Q: What is the target, and where is the site?

A: It is a steroid Delta-isomerase from Gammaproteobacteria. The site combines an exposed, proline-rich loop, the edge of a sheet and neighbouring helices. All structures and binding effects described here are computed, and none is measured.

Q: The target sequence is: MGNARLALEASRLSGQYVEQGNKAAWLDLFADDACVQDPVGVSPLDPEGCGHTGKSAIANFWDTVIAAGDIDFTIVSSHPAGDECANVVKMVNTLAGGITMQLDMVVVYRANDLGKIVSLKAYWDFEAVQQQLS

The starting minibinder is: GSGGSSSERRRRRRRRRRRRAAFLIEYIEFQIKLMILSIRNLMEKLEELDDDDDDEEEKEEILREIEEVKKEYQARIERALKELREVMEE

A model of the two together, with the target as the first chain:
């Protein structure tokens, strides 16, 4: 089965810690040289499209993006294969004043032999989220 | 030698700078939009409250939340504006 089961377990914990606001536990899920692409590709959150690599960059992503609101993170389905797990996710982020943003996305997690996340790729479109607020 | 000509390296840096500036502007615009929407919703909640004694504490809390929202977004916008100025001066 490769590391697919480890990726599945890490992905579930990732969602739980994000909902709980537990930054320390969330960061501990990642390998030291892990890369987070959220969203995947070039965007205002990642102008070079290279991802957030290493624990320092991933911690900054938490502080500036994840911590900005109150996140409801629902895994709709999980699809482990190889050393990865792809989750279909519905996320609702609630900001001050009751402003809500909904992301329907796929998040793919890859785990190493120690069960640490080495790659997280979240597939969503920044412009589509912006348009929700028009 | 190193890769690429000096002319090609200058073109790559200029394109990256322009892309980064464009995304910083887009990020700032998004933060302003969120701030305006959040404050508008909080002001609507404030307007819905009665003037009786039971509502005064709630009104004060909403007013405090509006000030906190302004400070949070101002800080984000100021950071991003500083970064944009640095990009434009490179």
């Amino acid at each position: 089965m490769g590391n697919a089961r480890l990726a599945l377990e890490a992905s579930r914990l990732s969602g739980q810690y994000v909902e709980q606001g537990n930054k320390a536990a969330w960061l501990d899920l990642f390998a030291d040289d892990a890369c987070v692409q959220d969203p995947v590709g070039v965007s205002p959150l990642d102008p070079e499209g290279c991802g957030h690599t290493g624990k320092s960059a991933i911690a900054n992503f938490w502080d500036t993006v994840i911590a900005a609101g109150d996140i409801d993170f629902t895994i709709v389905s999980s699809h482990p294969a190889g050393d990865e797990c792809a989750n279909v996710v519905k996320m609702v982020n609630t900001l001050a004043g009751g402003i809500t943003m909904q992301l329907d996305m796929v998040v793919v997690y890859r785990a190493n032999d120690l069960g640490k996340i080495v790659s997280l790729k979240a597939y969503w479109d920044f412009e589509a989220v912006q348009q929700q607020l028009s | 030698g190193s890769g690429g000509s000096s002319s090609e390296r200058r073109r790559r840096r200029r394109r990256r700078r322009r892309r980064r500036a464009a995304f910083l502007i887009e990020y700032i615009e998004f933060q302003i939009k969120l701030m305006i929407l959040s404050i508008r919703n909080l002001m609507e909640k404030l307007e819905e409250l009665d003037d009786d004694d039971d509502d005064e504490e709630e009104k004060e809390e909403i007013l405090r939340e509006i000030e906190e929202v302004k400070k949070e977004y101002q800080a984000r916008i100021e950071r991003a504006l500083k970064e944009l100025r640095e990009v434009m001066e490179e």

How do they meet?

A: The binder's first helix runs from the target's V42–E48 loop, past its nonpolar F126 and L133, to its L95–I99 stretch. Each step mutates the binder's baseline, the best design so far.

Q: What do R16Q, F23N and L34Y do?

A: They are expected to reduce affinity sharply, and no reliable bound structure emerges. Originally, R16 touches the target's E48, F23 covers its V42, S43, P44 and P47, and L34 meets its L95 and L133. Disturbing both ends of the interface may be too much, but no single mutation can be blamed.

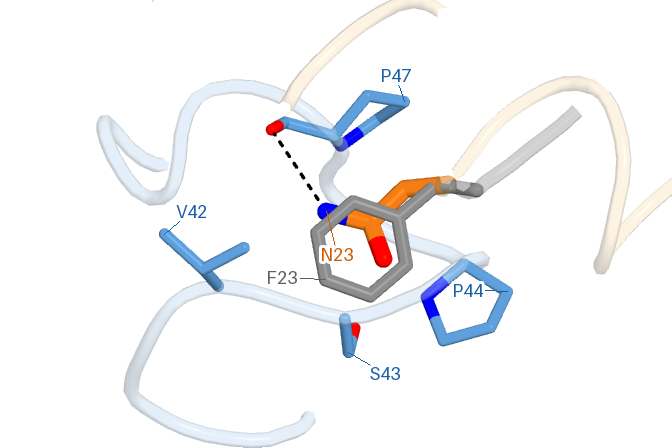
F23N beside target V42, S43, P44 and P47, with the old side chain gray, the new one orange and target residues blue. These views use one predicted model apiece and draw its polar contacts as dashes; the text goes by what most predictions agree on, which may be fewer bonds.

Q: What about F23E?

A: Predicted affinity rises. Glutamate keeps the ring's contacts with the target's V42, S43, P44 and P47, and binder L24 now reaches P47. A flexible side chain may fit this exposed loop better, laying its carbons against it while the charge stays in water. F23E joins the baseline.

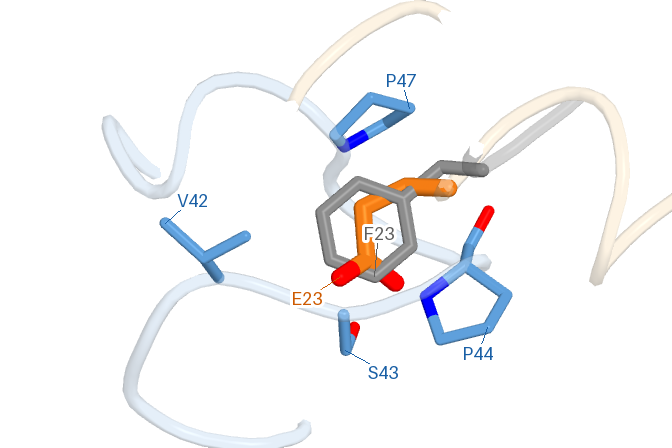
F23E with target V42, S43, P44 and P47.

Q: And E26W?

A: It is predicted to be very harmful. E26 rests against the target's P44, whereas the tryptophan variant has no dependable placement, leaving no contacts to explain the loss. The baseline keeps E26.

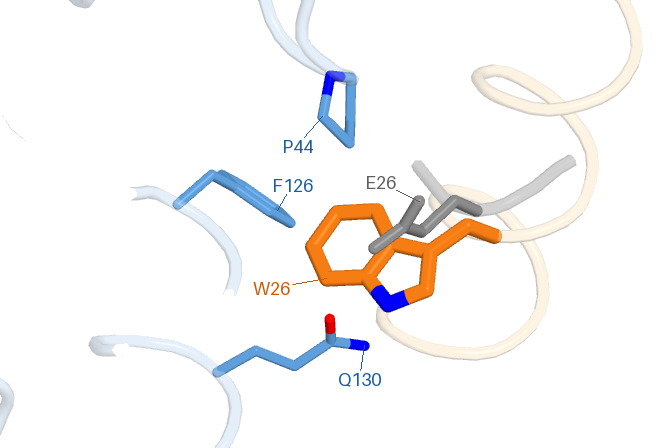
E26W laid onto the earlier design's pose, with target P44, F126 and Q130.

Q: How do Y27L and R76L fare?

A: The pair is expected to enhance affinity. In the first helix, L27 keeps tyrosine's contact with target P44 but gives up L45. In the second, R76 only grazes target A68, while L76 settles on T64, whose methyl group suits a nonpolar partner. Binder R79 also gains a hydrogen bond to target N60 and contact with T64, and binder S38 packs against target A96. Closer engagement of the second helix may explain the gain, though the mutations' shares are unknown. Both are kept.

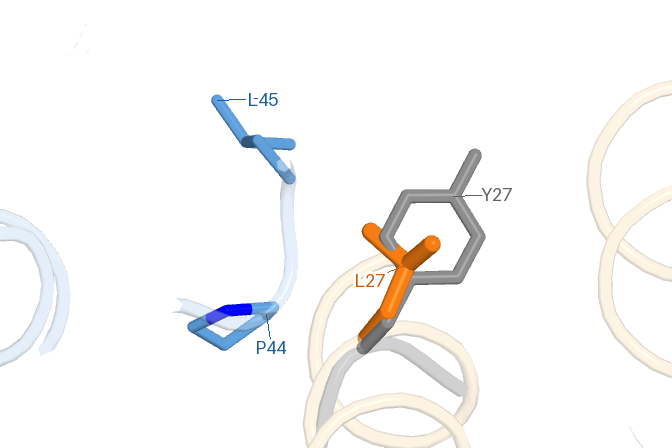
Y27L with target P44 and L45.

Q: What happens with R20M, L34V and E72F?

A: Predicted affinity rises. M20 lies against the target's P47 and E48 as arginine does, and the salt bridge to E48 passes from binder R20 to R16. The smaller V34 keeps target L95 but loses L133. F72, in the second helix, reaches target A68, where glutamate has no lasting contact. Covering that alanine while preserving a charge pair plausibly helps, but no mutation is isolated. All three enter the baseline.

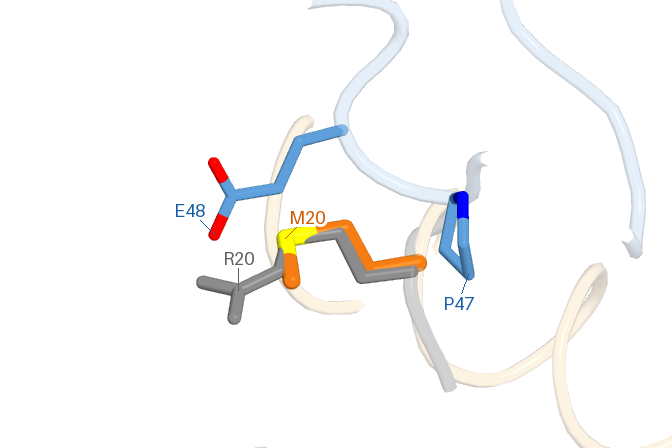
R20M with target P47 and E48.

Q: What does E26W do on this baseline, with D52Q?

A: The pair is predicted to be harmless, without a gain. W26 keeps target P44, adds F126, E127 and Q130, and hydrogen-bonds to Q130. Binder loop position 52 stays off the target. Tryptophan now fits, but its wider footprint earns nothing, so neither mutation is kept.

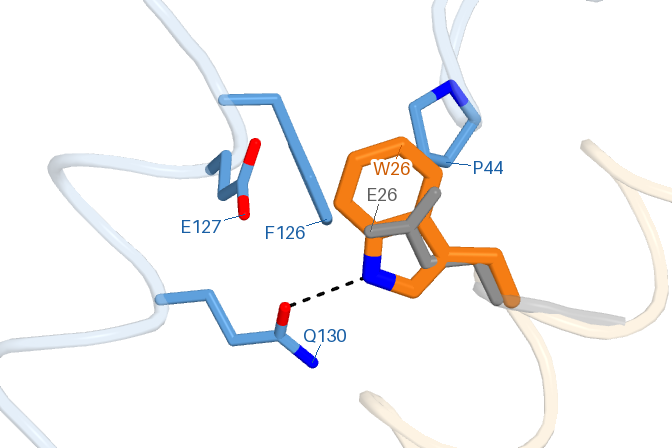
E26W with target P44, F126, E127 and Q130.

Q: And S6G with I62V?

A: Predicted affinity holds level. These positions, in the first and second helices respectively, have no persistent contact with the target before or after. The baseline stands.

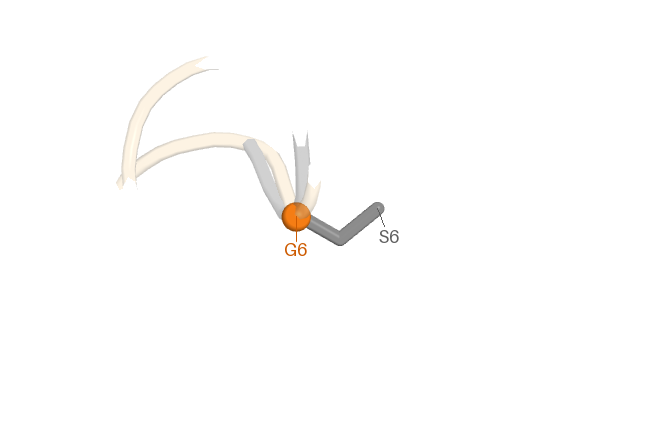
S6G, with no target residue close enough to draw.

Q: What about Q74G?

A: It is expected to leave affinity about the same. Glycine generally weakens helices, but this second-helix position is off the interface with either residue. It is not adopted.

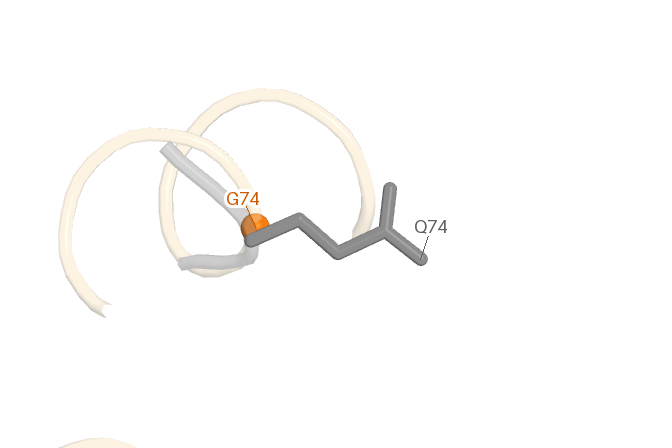
Q74G, with no target residue close enough to draw.

Q: How does E26W fare with R79Q?

A: Predicted affinity hardly moves. W26 again spreads from target P44 to F126, E127 and Q130. The shorter Q79 only brushes target N60 and T64, losing arginine's hydrogen bond, and binder F30 loses target M101. Gains and losses could cancel, or each could matter little. The baseline is unchanged.

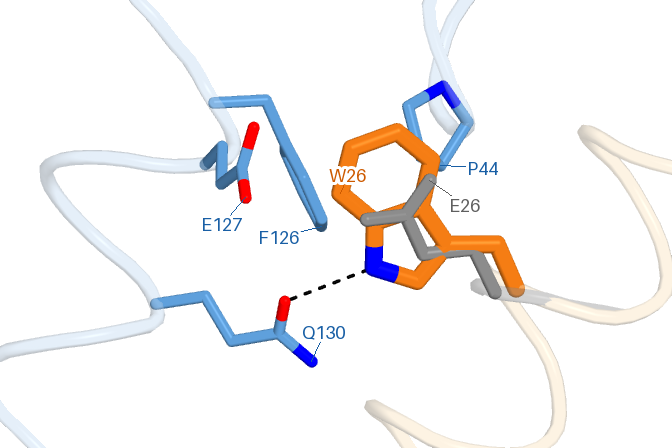
E26W with target P44, F126, E127 and Q130.

Q: What do E26M, S38H and F72M do?

A: Predicted affinity falls steeply. M26 adds target F126 and E127 to P44. Like serine, H38 hydrogen-bonds to the target's A96 backbone, and it also bonds to and packs against G97, which binder L42 no longer touches. M72 loses target A68. A rigid histidine ring may crowd that turn, or uncovering A68 may be costly; the step cannot separate these explanations. All three are dropped.

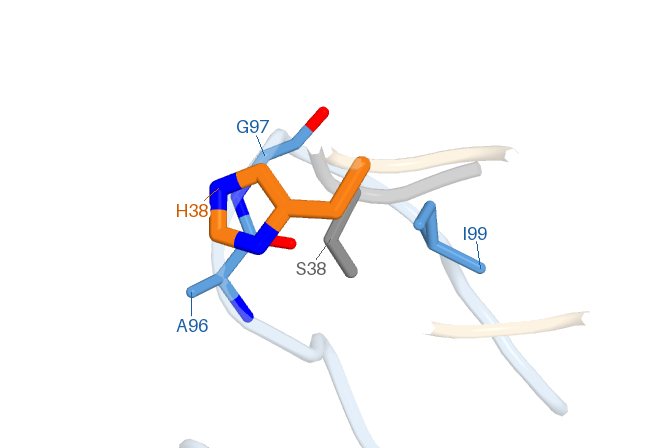
S38H with target A96, G97 and I99.

Q: And E26W alone on the current baseline?

A: It is predicted to be neutral. The contacts with target P44, F126, E127 and Q130 recur, including the hydrogen bond. Since the same mutation is predicted to be very harmful on an earlier baseline, its effect appears to depend on the surrounding binder. E26 stays.

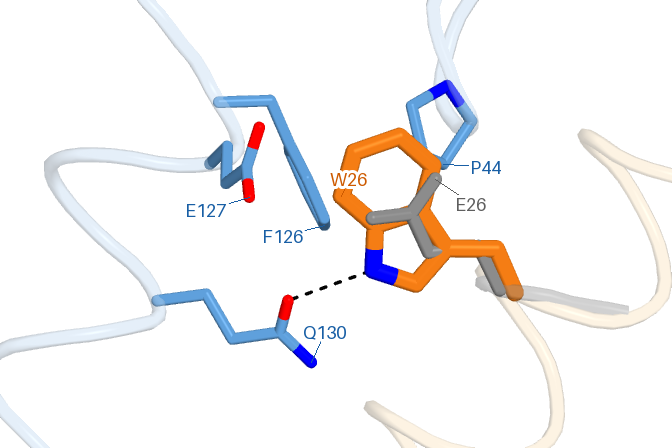
E26W with target P44, F126, E127 and Q130.

Q: What about E26Q, S38Q and F72L?

A: Little change in affinity is expected. Q26 keeps target P44 and hydrogen-bonds to Q130. Q38 preserves the bond to the target's A96 backbone while reaching L95 and I99, L72 still covers target A68, and binder L37 gains target L133. Position 38 evidently has room for a longer, flexible side chain, but the baseline stays.

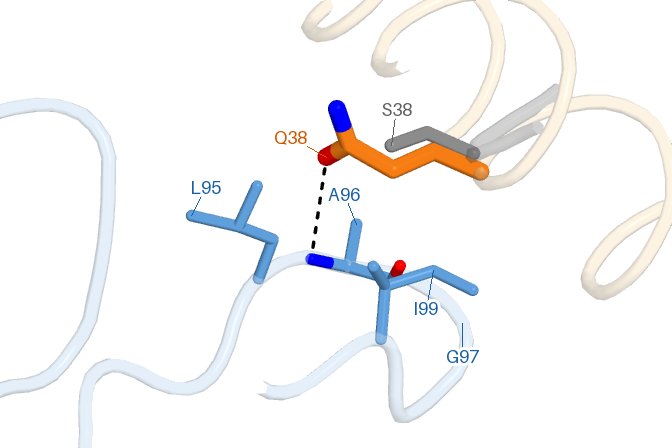
S38Q with target L95, A96, G97 and I99.

Q: How do R16K, E26W and R79Q fare together?

A: They are predicted to be harmless, though no better. K16 keeps the salt bridge to target E48 and packs against it. W26 makes its broader contacts around target F126, Q79 loosens from target N60 and T64, and binder F30 loses target M101. None is carried forward.

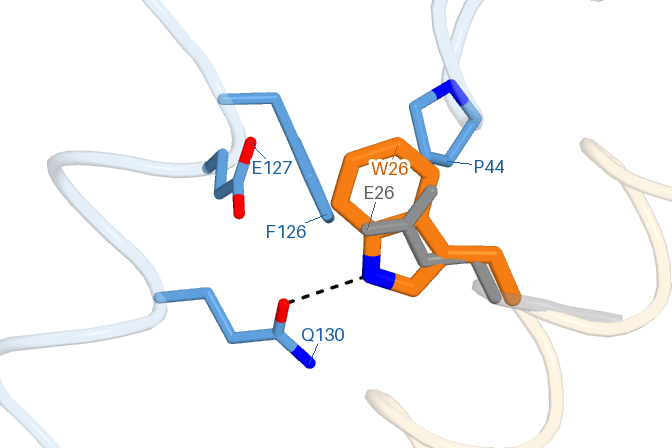
E26W with target P44, F126, E127 and Q130.

Q: What happens with R16M, E23I and L27I?

A: They are expected to reduce affinity. Uncharged M16 loses target E48 altogether. I23 keeps target P44 and P47 but loses V42 and S43, while I27 retains leucine's contact with P44. The missing salt bridge and thinner coverage of the loop are both plausible causes. The baseline stands.

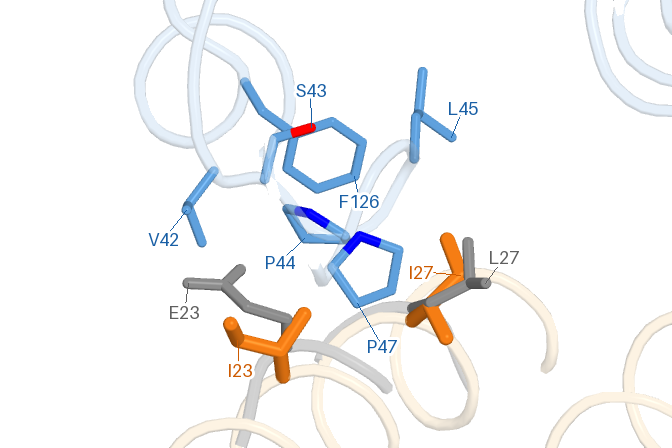
E23I and L27I with target V42, S43, P44, L45, P47 and F126.

Q: And R16K alone?

A: Predicted affinity is essentially unchanged. Lysine, like arginine, forms a salt bridge with target E48, suggesting that either positive side chain serves. R16 is retained.

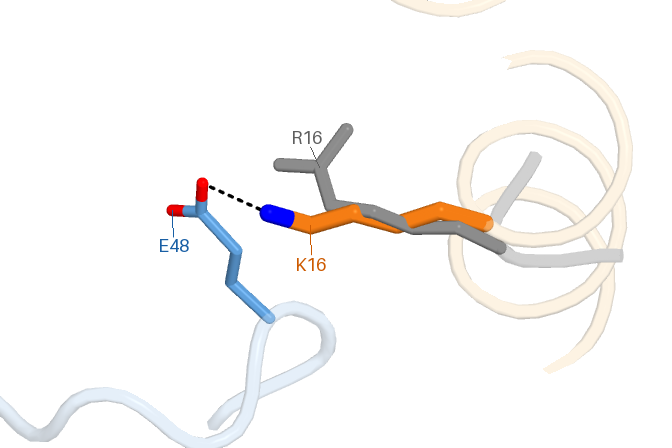
R16K with target E48.

Q: What does R79Q do alone?

A: It is predicted to be harmless. Glutamine gives up the hydrogen bond to target N60 and only skims T64, so these contacts seem to contribute little. With no gain, R79 stays.

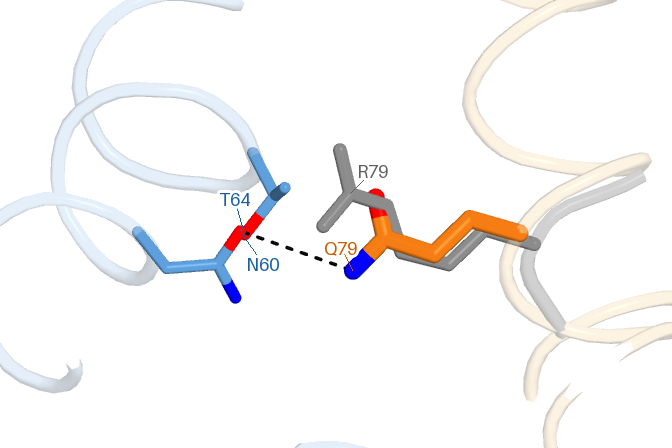
R79Q with target N60 and T64.

Q: And S6G alone?

A: No real shift in affinity is predicted. Neither residue at this early position in the first helix engages the target, and serine remains.

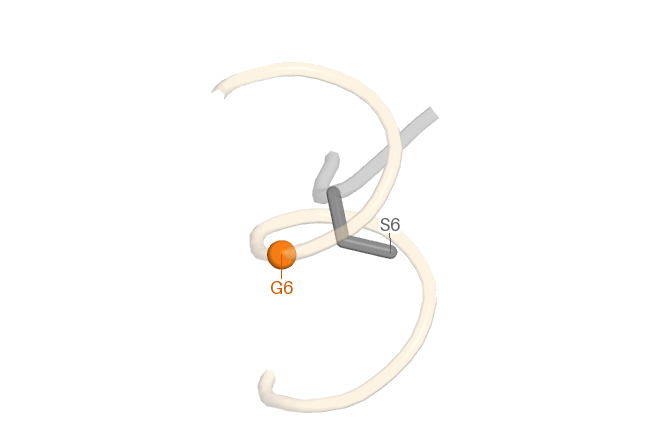
S6G, with no target residue close enough to draw.

Q: What about F30V, L42F and R79M?

A: Predicted affinity stays about level. The smaller V30 keeps target F126 and Q130 but loses M101 and L133. Binder F42 adds target A96 to G97, and M79 keeps target T64 without bonding to N60. The new ring may offset the lost one, or F30 may be less critical than it looks. None is kept.

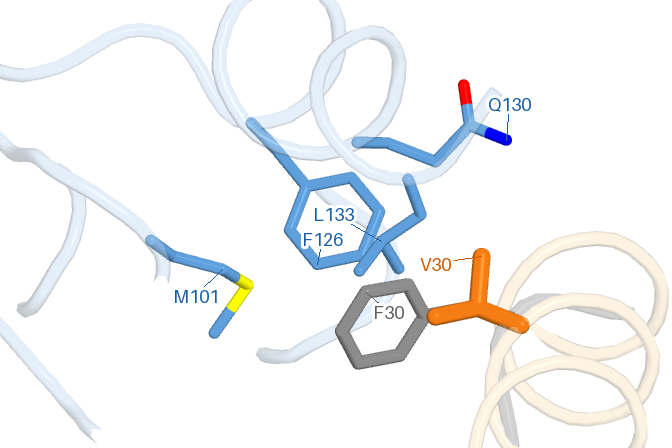
F30V with target M101, F126, Q130 and L133.

Q: Which design is best overall?

A: The one carrying R20M, F23E, Y27L, L34V, E72F and R76L. Its modelled interface is confident, and its predicted affinity is far above the start's.

Its sequence is: GSGGSSSERRRRRRRRRRRMAAELIELIEFQIKVMILSIRNLMEKLEELDDDDDDEEEKEEILREIEEVKKFYQALIERALKELREVMEE

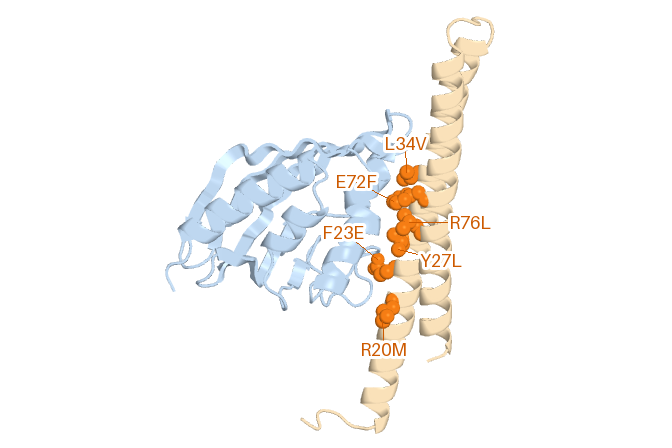
The final complex, with the target pale blue, the binder pale orange and side chains that differ from the start as orange spheres.

Q: What does this target want from a binder?

A: At the target's loop, the predictions favor arginine or lysine at binder position 16 for E48, and glutamate over phenylalanine at 23. Binder M20, L24 and L27 supply nonpolar cover for the loop's prolines.

Further along, binder F30, V34 and L37 meet the target's nonpolar patch around L95, I99, F126 and L133, while binder S38 and N41 hydrogen-bond to the backbone of target A96 and G97. Glutamine also appears acceptable at 38. On the second helix, the predictions favor nonpolar side chains at 72 and 76, over target A68 and T64, although those gains come in combinations. Position 79 is tolerant.

Extra bulk at 26 brings no predicted benefit and can be disruptive. The predictions also disfavor the combinations that remove the charge at 16 while altering 23, or that put histidine at 38 while uncovering target A68.